The target is lysozyme from Frateuria sp. Soil773: MFSDRIADAEHAVRRAVAGRELTQEQFDAAVAFVYNTGAHSARALAPANYGRMDEVARNIRQYVHGCPRDRQGHTVGPYRVSAGLVQRRAREAAAFNGRMP

The starting antibody Fv, with heavy (H:) and light (L:) chains each numbered sequentially, is: VH: DVQLQESGPSLVKPSQTLSLTCSVTGDSFTNLIWSWIRKFPGNRLEYMGYVSYRGSTSYNPSLKSRISITRDTSKNQYYLDLNSVTTEDTATYYCANTVLGYWGQGTLVTVSA VL: DIVLTQSPATLSVTPGNSVSLSCRASQSVDGYLHWYQQKSHESPRLLIKAASTRASGIPSRFSGSGSGTDFTLSINSVETEDFGMYFCQQYYSPLFTFGGGTKLEIK

A model of the two together, with the target as the first chain:
Amino acid sequence: MFSDRIADAEHAVRRAVAGRELTQEQFDAAVAFVYNTGAHSARALAPANYGRMDEVARNIRQYVHGCPRDRQGHTVGPYRVSAGLVQRRAREAAAFNGRMP
Amino acid sequence: DVQLQESGPSLVKPSQTLSLTCSVTGDSFTNLIWSWIRKFPGNRLEYMGYVSYRGSTSYNPSLKSRISITRDTSKNQYYLDLNSVTTEDTATYYCANTVLGYWGQGTLVTVSA
Amino acid sequence: DIVLTQSPATLSVTPGNSVSLSCRASQSVDGYLHWYQQKSHESPRLLIKAASTRASGIPSRFSGSGSGTDFTLSINSVETEDFGMYFCQQYYSPLFTFGGGTKLEIK
């Protein structure tokens, strides 16, 4: 189950960035992002095809909304900006903040 | 802007190996997927395969035993080798990145005794 | 491998009229489908990327629609420079296969 979900995220990343090969650091961050947010979010990665890594980072940082959850993972509040997601997106986006020559 | 240019012979004899070079300029050599496509008489396009910057390949199963795509990252070039050609391999050959829409001008290769 | 079937094989049209070209995939490719135009003695030209987005410099008379398995390229008010071959290509899964093409010819 867990390996199947990771493989789905990996496939989604490769489809979204089919014209280029990401660095391992970028690929791992992208997979973590898609795994956490769902396959639909892979479209946020598409600018990587054109070398627009700044745009990828910007896109990733926009996925910061979620519902608060209790210790058992159940939704307990309304859809809103999540501080935890803000921090997570910033870490994932960092792989794309490097300068391209 | 990415520019691609094919080079190699225009005439190859049956049973020989067809070898072509693609030279890439105008973009970083890094991380592009590098493909070969051919257009047959009659206007059918065939995706032959690609090589990634890090050397990973994917080949058309119909060509798998005959095709090799390689690259030289120090020269910004990638290569097509197609073994044991027949007259059915006569086509215009393109180097391309078809996801991004970058194409060379194409080179006609005729396979003839 | 994913097979793309284009129809019709040939389409004759009087300039000024509008046409639609079909591409059907043997399995879902979501929106990972390009449309290319190829005129005689030219390299293929990317027209529509990702099913529906016009590539840079492409006239607005070209549009794309569809997702999953059924895709359409529409050309409103065909001009004489539009005749040639039209190909769909999927990039959902390697290999990035092409359809068999539709030849657009001016009646």

All structures, and all gains or losses in binding, are computed predictions that have not been measured.

The first design combines H:Arg54Ser with L:Tyr32Gln, and predicted affinity decreases. In CDR-H2, serine forms a hydrogen bond to the target's Glu21 in place of the arginine's salt bridge and packing. In CDR-L1, glutamine bonds to the backbone of lysozyme's Arg15 but gives up contact with Ala16, while L:Tyr92 loses its side-chain bond to Arg15. Either mutation could be responsible, and the starting design remains the current lead.

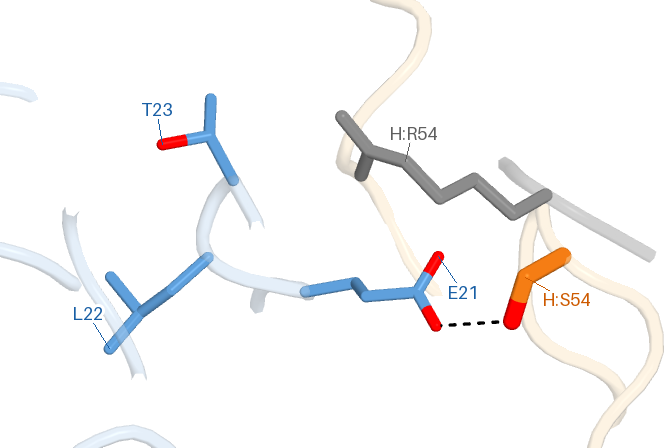
H:Arg54Ser beside target Glu21, Leu22 and Thr23, with the old side chain gray, the new one orange and target residues blue. Here and below, any dashes link polar atoms that lie close in one sampled model; the text counts only contacts that most of the models share.

With H:Val99Ser, in CDR-H3, predicted affinity decreases sharply. Valine rests against the target's Ala18 and Gly19, and a small polar side chain probably cannot replace that nonpolar contact, although the variant cannot be placed reliably enough to show this.

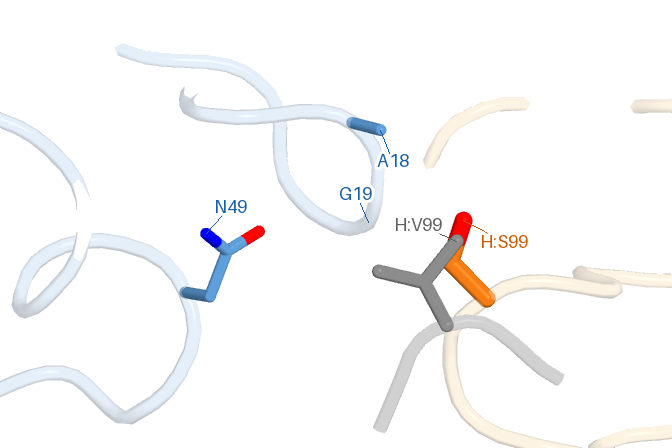
H:Val99Ser with target Ala18, Gly19 and Asn49.

Pairing H:Asn31Tyr with H:Arg54Asp brings a large decrease in predicted affinity. Both original residues touch and hydrogen-bond to the target's Glu21. The new binding geometry is uncertain. Aspartate may repel the glutamate that arginine attracted, but the bulky tyrosine in CDR-H1 could also contribute.

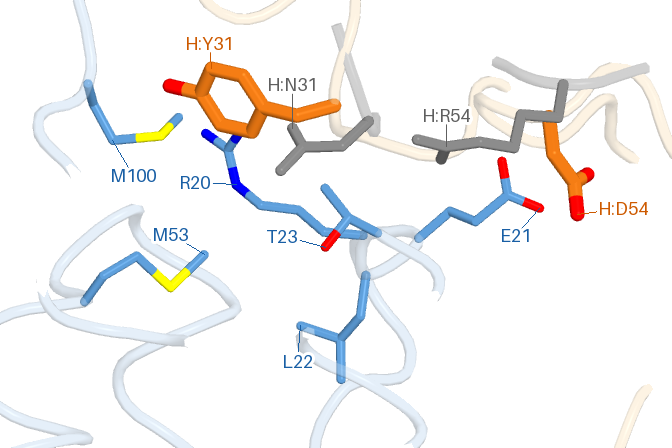
H:Asn31Tyr and H:Arg54Asp overlaid on the earlier pose, near target Arg20, Glu21, Leu22 and Thr23.

L:Tyr92Trp, in CDR-L3, leaves predicted affinity essentially unchanged and is not retained. Tryptophan preserves the packing and backbone hydrogen bond with the target's Arg15 but lacks the tyrosine's side-chain bond, which therefore appears dispensable here.

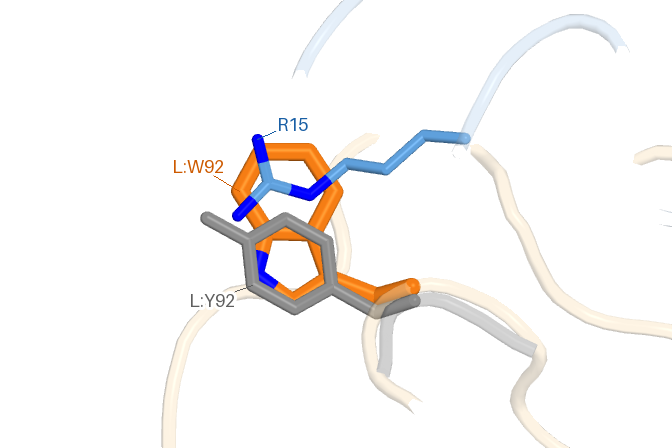
L:Tyr92Trp beside target Arg15.

When H:Leu32Trp accompanies L:Lys49Met, predicted affinity holds steady, and neither is kept. Tryptophan lies against the target's Arg20 as leucine did, while the framework methionine loses only a glancing contact with its Tyr50. New packing of H:Asn31 on target Met100 and H:Leu100 on target Gly19 yields no evident net benefit.

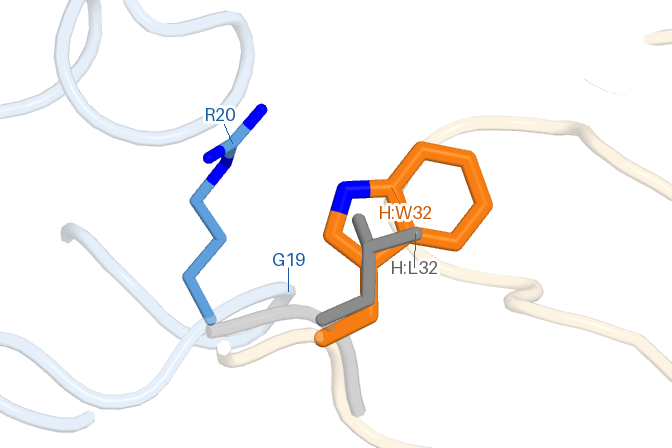
H:Leu32Trp with target Gly19 and Arg20.

H:Arg54Phe on its own decreases predicted affinity greatly. No dependable model of the complex emerges, but phenylalanine can offer the target's Glu21 neither a charge nor a side-chain hydrogen bond, so a large nonpolar ring is probably a poor neighbour for this carboxylate.

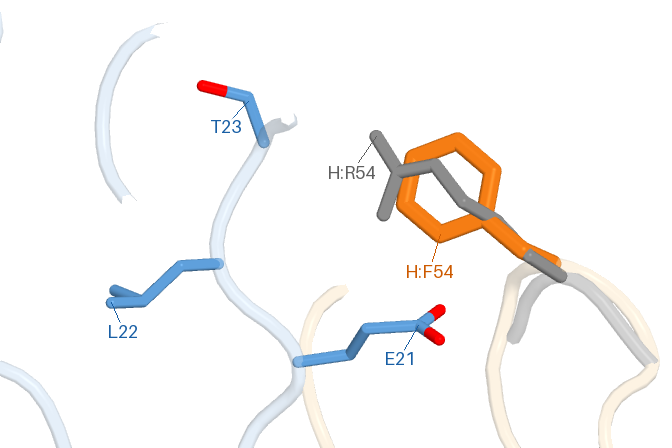
H:Arg54Phe overlaid on the earlier pose, beside target Glu21, Leu22 and Thr23.

The next design carries H:Val99Tyr and H:Leu100Thr, and its predicted affinity decreases. In the current lead, the valine covers target Ala18 and Gly19, and the leucine meets target Asn49 and Tyr50. Tyrosine may be too large for the valine's site, though the pose is unresolved and this design cannot separate the two mutations.

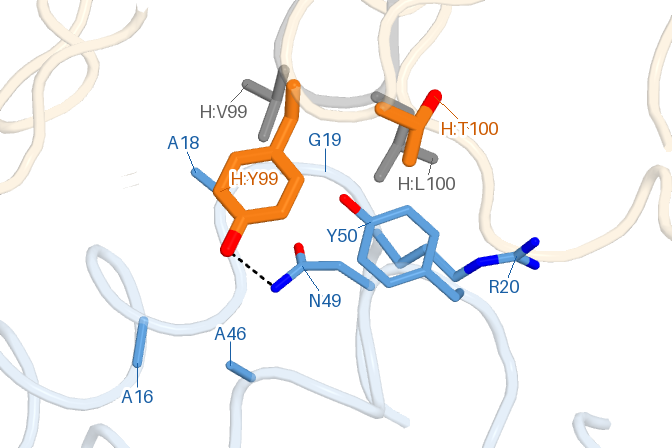
H:Val99Tyr and H:Leu100Thr near target Ala18, Gly19, Asn49 and Tyr50.

For H:Asp27Tyr together with H:Ser52His, predicted affinity decreases steeply. H:Asp27 has no persistent contact with the target, whereas H:Ser52 hydrogen-bonds to its Glu21. Crowding of that glutamate by histidine is plausible, but the variant has no trustworthy pose and an effect of the tyrosine cannot be excluded.

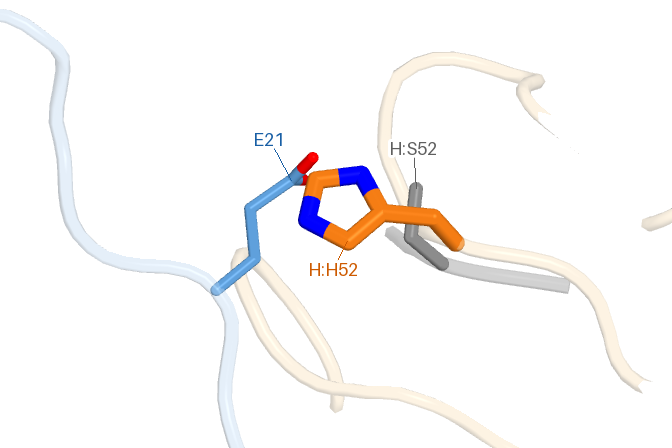
H:Ser52His overlaid on the earlier pose, next to target Glu21.

Introduced alone, H:Leu100Thr increases predicted affinity, and this design becomes the current lead. Threonine maintains the packing against target Asn49 and Tyr50 and adds a backbone hydrogen bond to Tyr50, perhaps because a shorter side chain lets the loop settle closer. This points to H:Val99Tyr as the liability in the earlier pair.

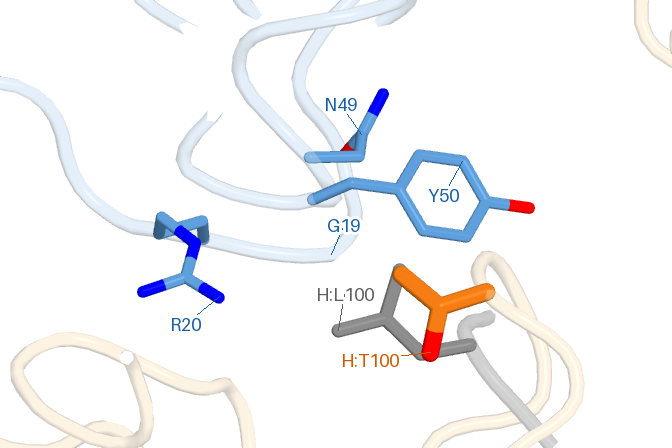
H:Leu100Thr with target Gly19, Arg20, Asn49 and Tyr50.

Adding H:Phe29Leu and L:Tyr92Ser makes no appreciable difference to predicted affinity, so the current lead stands. H:Phe29 only grazes target Arg20, and leucine makes no lasting contact. Serine abandons the tyrosine's interactions with target Arg15 and, in a shifted pose, forms a backbone hydrogen bond to target Arg61, which may compensate.

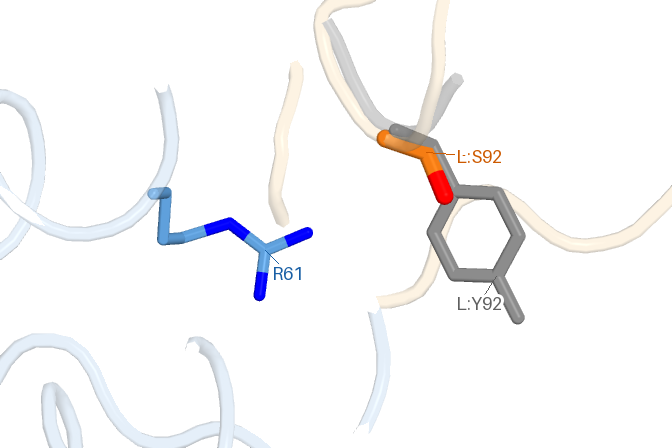
L:Tyr92Ser near target Arg61, with the earlier binder overlaid on the new pose.

H:Asn31Arg produces an increase in predicted affinity and is carried forward. The main-chain hydrogen bond to target Glu21 persists, while packing moves from target Arg20 and Glu21 to Glu21 and Thr23. Arginine's reach along this loop, and its positive charge near the glutamate, may both help.

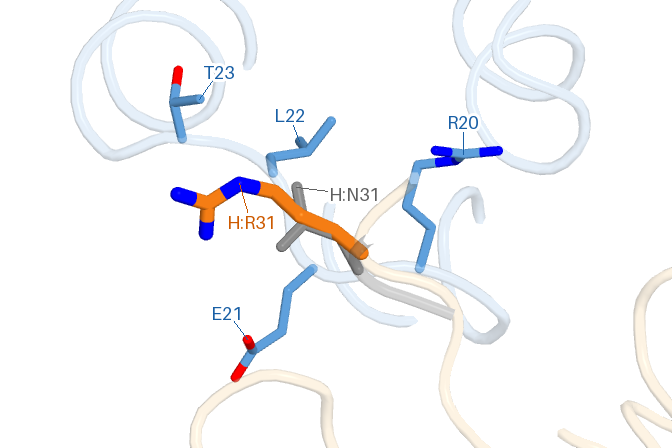
H:Asn31Arg alongside target Arg20, Glu21, Leu22 and Thr23.

On this background, H:Arg54Ser is combined with L:Leu95Asn, and predicted affinity increases; both enter the current lead. H:Arg54, which here packs against target Glu21 without a salt bridge, gives way to a serine that hydrogen-bonds to it through its side chain. H:Arg31 gains bonds to the backbone of target Glu21 and Leu22, although H:Ser52 loses its packing on Glu21. Neither residue at L:95 steadily touches lysozyme, making the serine the likelier contributor, but its effect is not isolated.

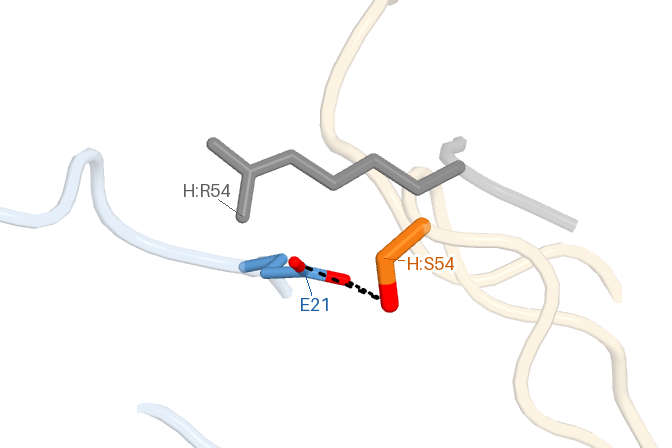
H:Arg54Ser next to target Glu21.

After L:Tyr32Met, predicted affinity decreases. Methionine still lies against the target's Arg15, but a flexible chain may suit arginine's flat, charged end less well than an aromatic ring does. Elsewhere, the backbone bond from H:Thr100 to target Tyr50 disappears.

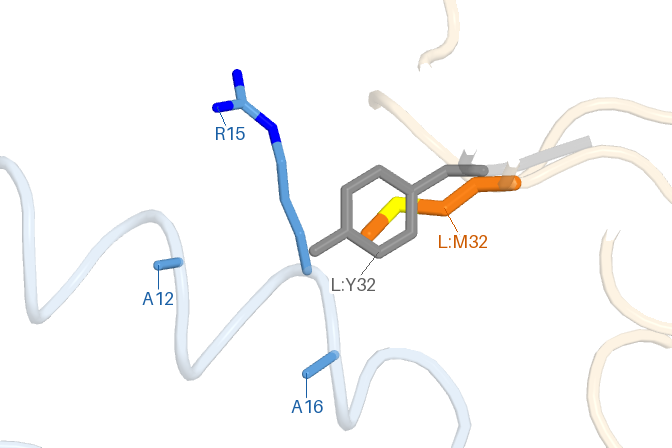
L:Tyr32Met with target Ala12, Arg15 and Ala16.

The reversion H:Arg31Asn causes a large decrease in predicted affinity. It removes the side chain that reaches target Thr23 and bonds to the backbone of Glu21 and Leu22, and the complex is no longer modelled with confidence. Asparagine also accompanied H:Ser54 in the first design, so that serine may be useful only alongside H:Arg31.

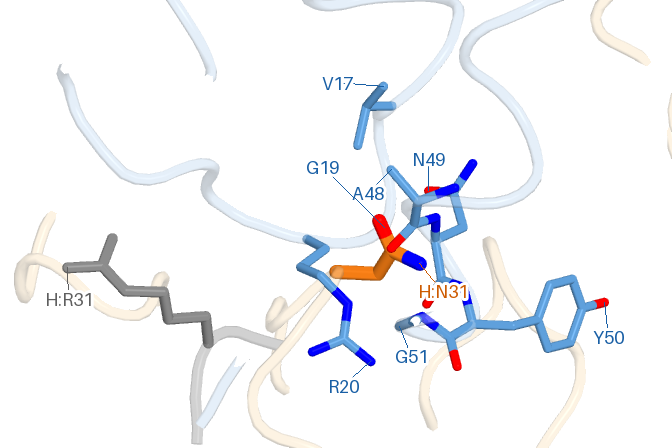
H:Arg31Asn overlaid on the earlier pose, with target residues including Gly19, Arg20, Asn49 and Tyr50.

With H:Ser28Asp, in CDR-H1, predicted affinity stays level and the serine is retained. Aspartate keeps the backbone hydrogen bond to target Arg20 and adds a salt bridge, whose benefit may be offset by the cost of stripping water from the charges.

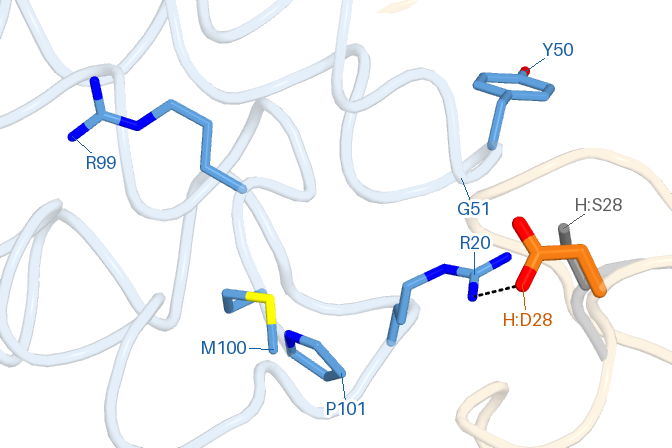
H:Ser28Asp near target Arg20, Tyr50, Arg99 and Met100.

H:Val99Leu decreases predicted affinity. Leucine touches the same target residues, Ala18 and Gly19, so the contacts alone do not explain the loss. Taken with the serine and tyrosine variants, it suggests a close fit to valine's compact nonpolar shape.

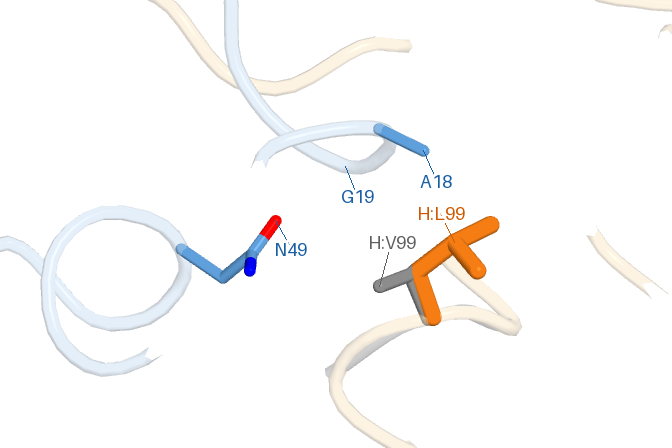
H:Val99Leu beside target Ala18, Gly19 and Asn49.

The CDR-L3 mutation L:Phe96Arg has little effect on predicted affinity and is not adopted. Where phenylalanine merely brushes target Ala18, arginine bonds to its backbone, and L:Tyr91 and H:Ile33 gain packing on target Ala18 and Arg20, respectively. Losses appear to cancel these gains: H:Ser28 and H:Thr100 give up their backbone bonds, and H:Arg31 no longer packs against target Glu21.

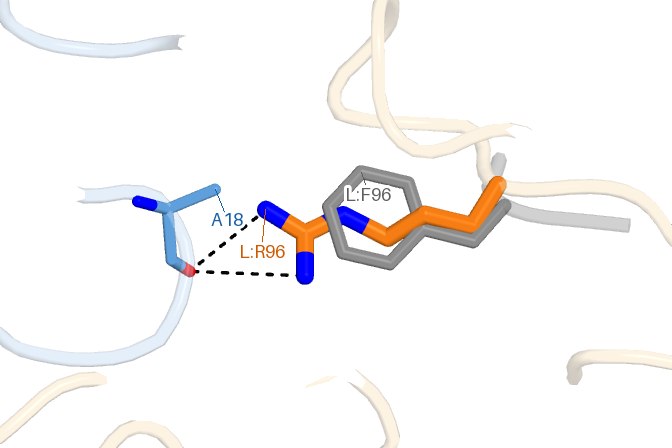
L:Phe96Arg next to target Ala18.

Combining L:Tyr32Glu with L:Tyr92Leu decreases predicted affinity substantially. Despite its complementary charge, glutamate does not hold the contact with target Arg15, and leucine touches that arginine without the tyrosine's hydrogen bonds. The disturbance reaches the heavy chain, where H:Ser52 loses its bond to target Glu21, H:Tyr53 its packing there, and H:Thr100 its bond to target Tyr50. Earlier tolerance at L:92 makes the glutamate the stronger suspect, though both may contribute.

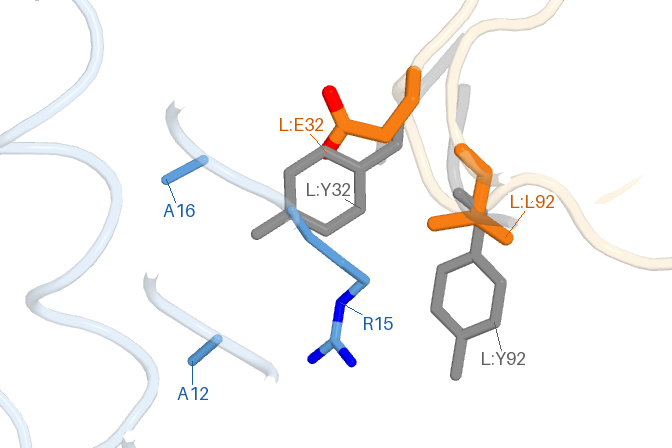
L:Tyr92Leu and L:Tyr32Glu with target Ala12, Arg15 and Ala16.

The best design overall carries H:Asn31Arg, H:Arg54Ser, H:Leu100Thr and L:Leu95Asn, with a confidently modelled interface and far higher predicted affinity than the start: VH: DVQLQESGPSLVKPSQTLSLTCSVTGDSFTRLIWSWIRKFPGNRLEYMGYVSYSGSTSYNPSLKSRISITRDTSKNQYYLDLNSVTTEDTATYYCANTVTGYWGQGTLVTVSA VL: DIVLTQSPATLSVTPGNSVSLSCRASQSVDGYLHWYQQKSHESPRLLIKAASTRASGIPSRFSGSGSGTDFTLSINSVETEDFGMYFCQQYYSPNFTFGGGTKLEIK

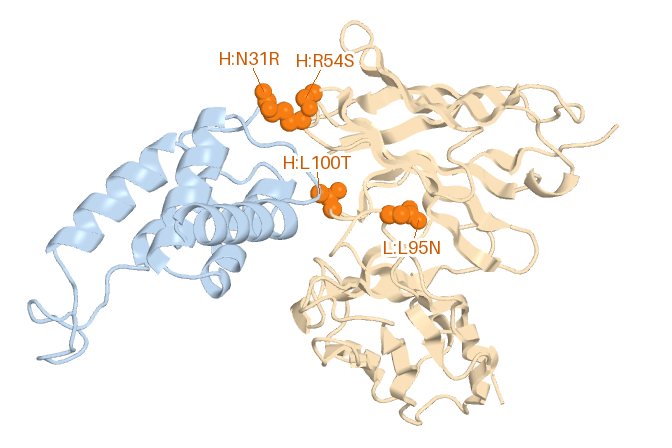
The final complex, with the target pale blue, the binder pale orange and side chains that differ from the start as orange spheres.

The predictions favor a binder built around lysozyme's loop from Ala18 to Thr23, especially Glu21. They prefer arginine at H:31 to reach along the loop's backbone and, in its company, small hydrogen-bonding serines at H:52 and H:54 on either side of H:Tyr53. Target Gly19 is held by hydrogen bonds from H:Ile33 and H:Asn97, neither of which was varied, and by a compact valine at H:99 that outperforms every replacement tried. Beyond this loop, threonine at H:100 suits target Asn49 and Tyr50, and tyrosine at L:32 suits target Arg15, while H:32 and L:92 can accommodate tryptophan.

The same predictions argue against phenylalanine at H:54, a return to asparagine at H:31, a polar or larger residue at H:99, and loss of the aromatic ring at L:32. Paired mutations suggest, less firmly, avoiding acidic or bulky replacements around target Glu21. An extra salt bridge or hydrogen bond does not by itself raise predicted affinity; the favored designs add contacts while preserving the hydrogen bonds around that glutamate.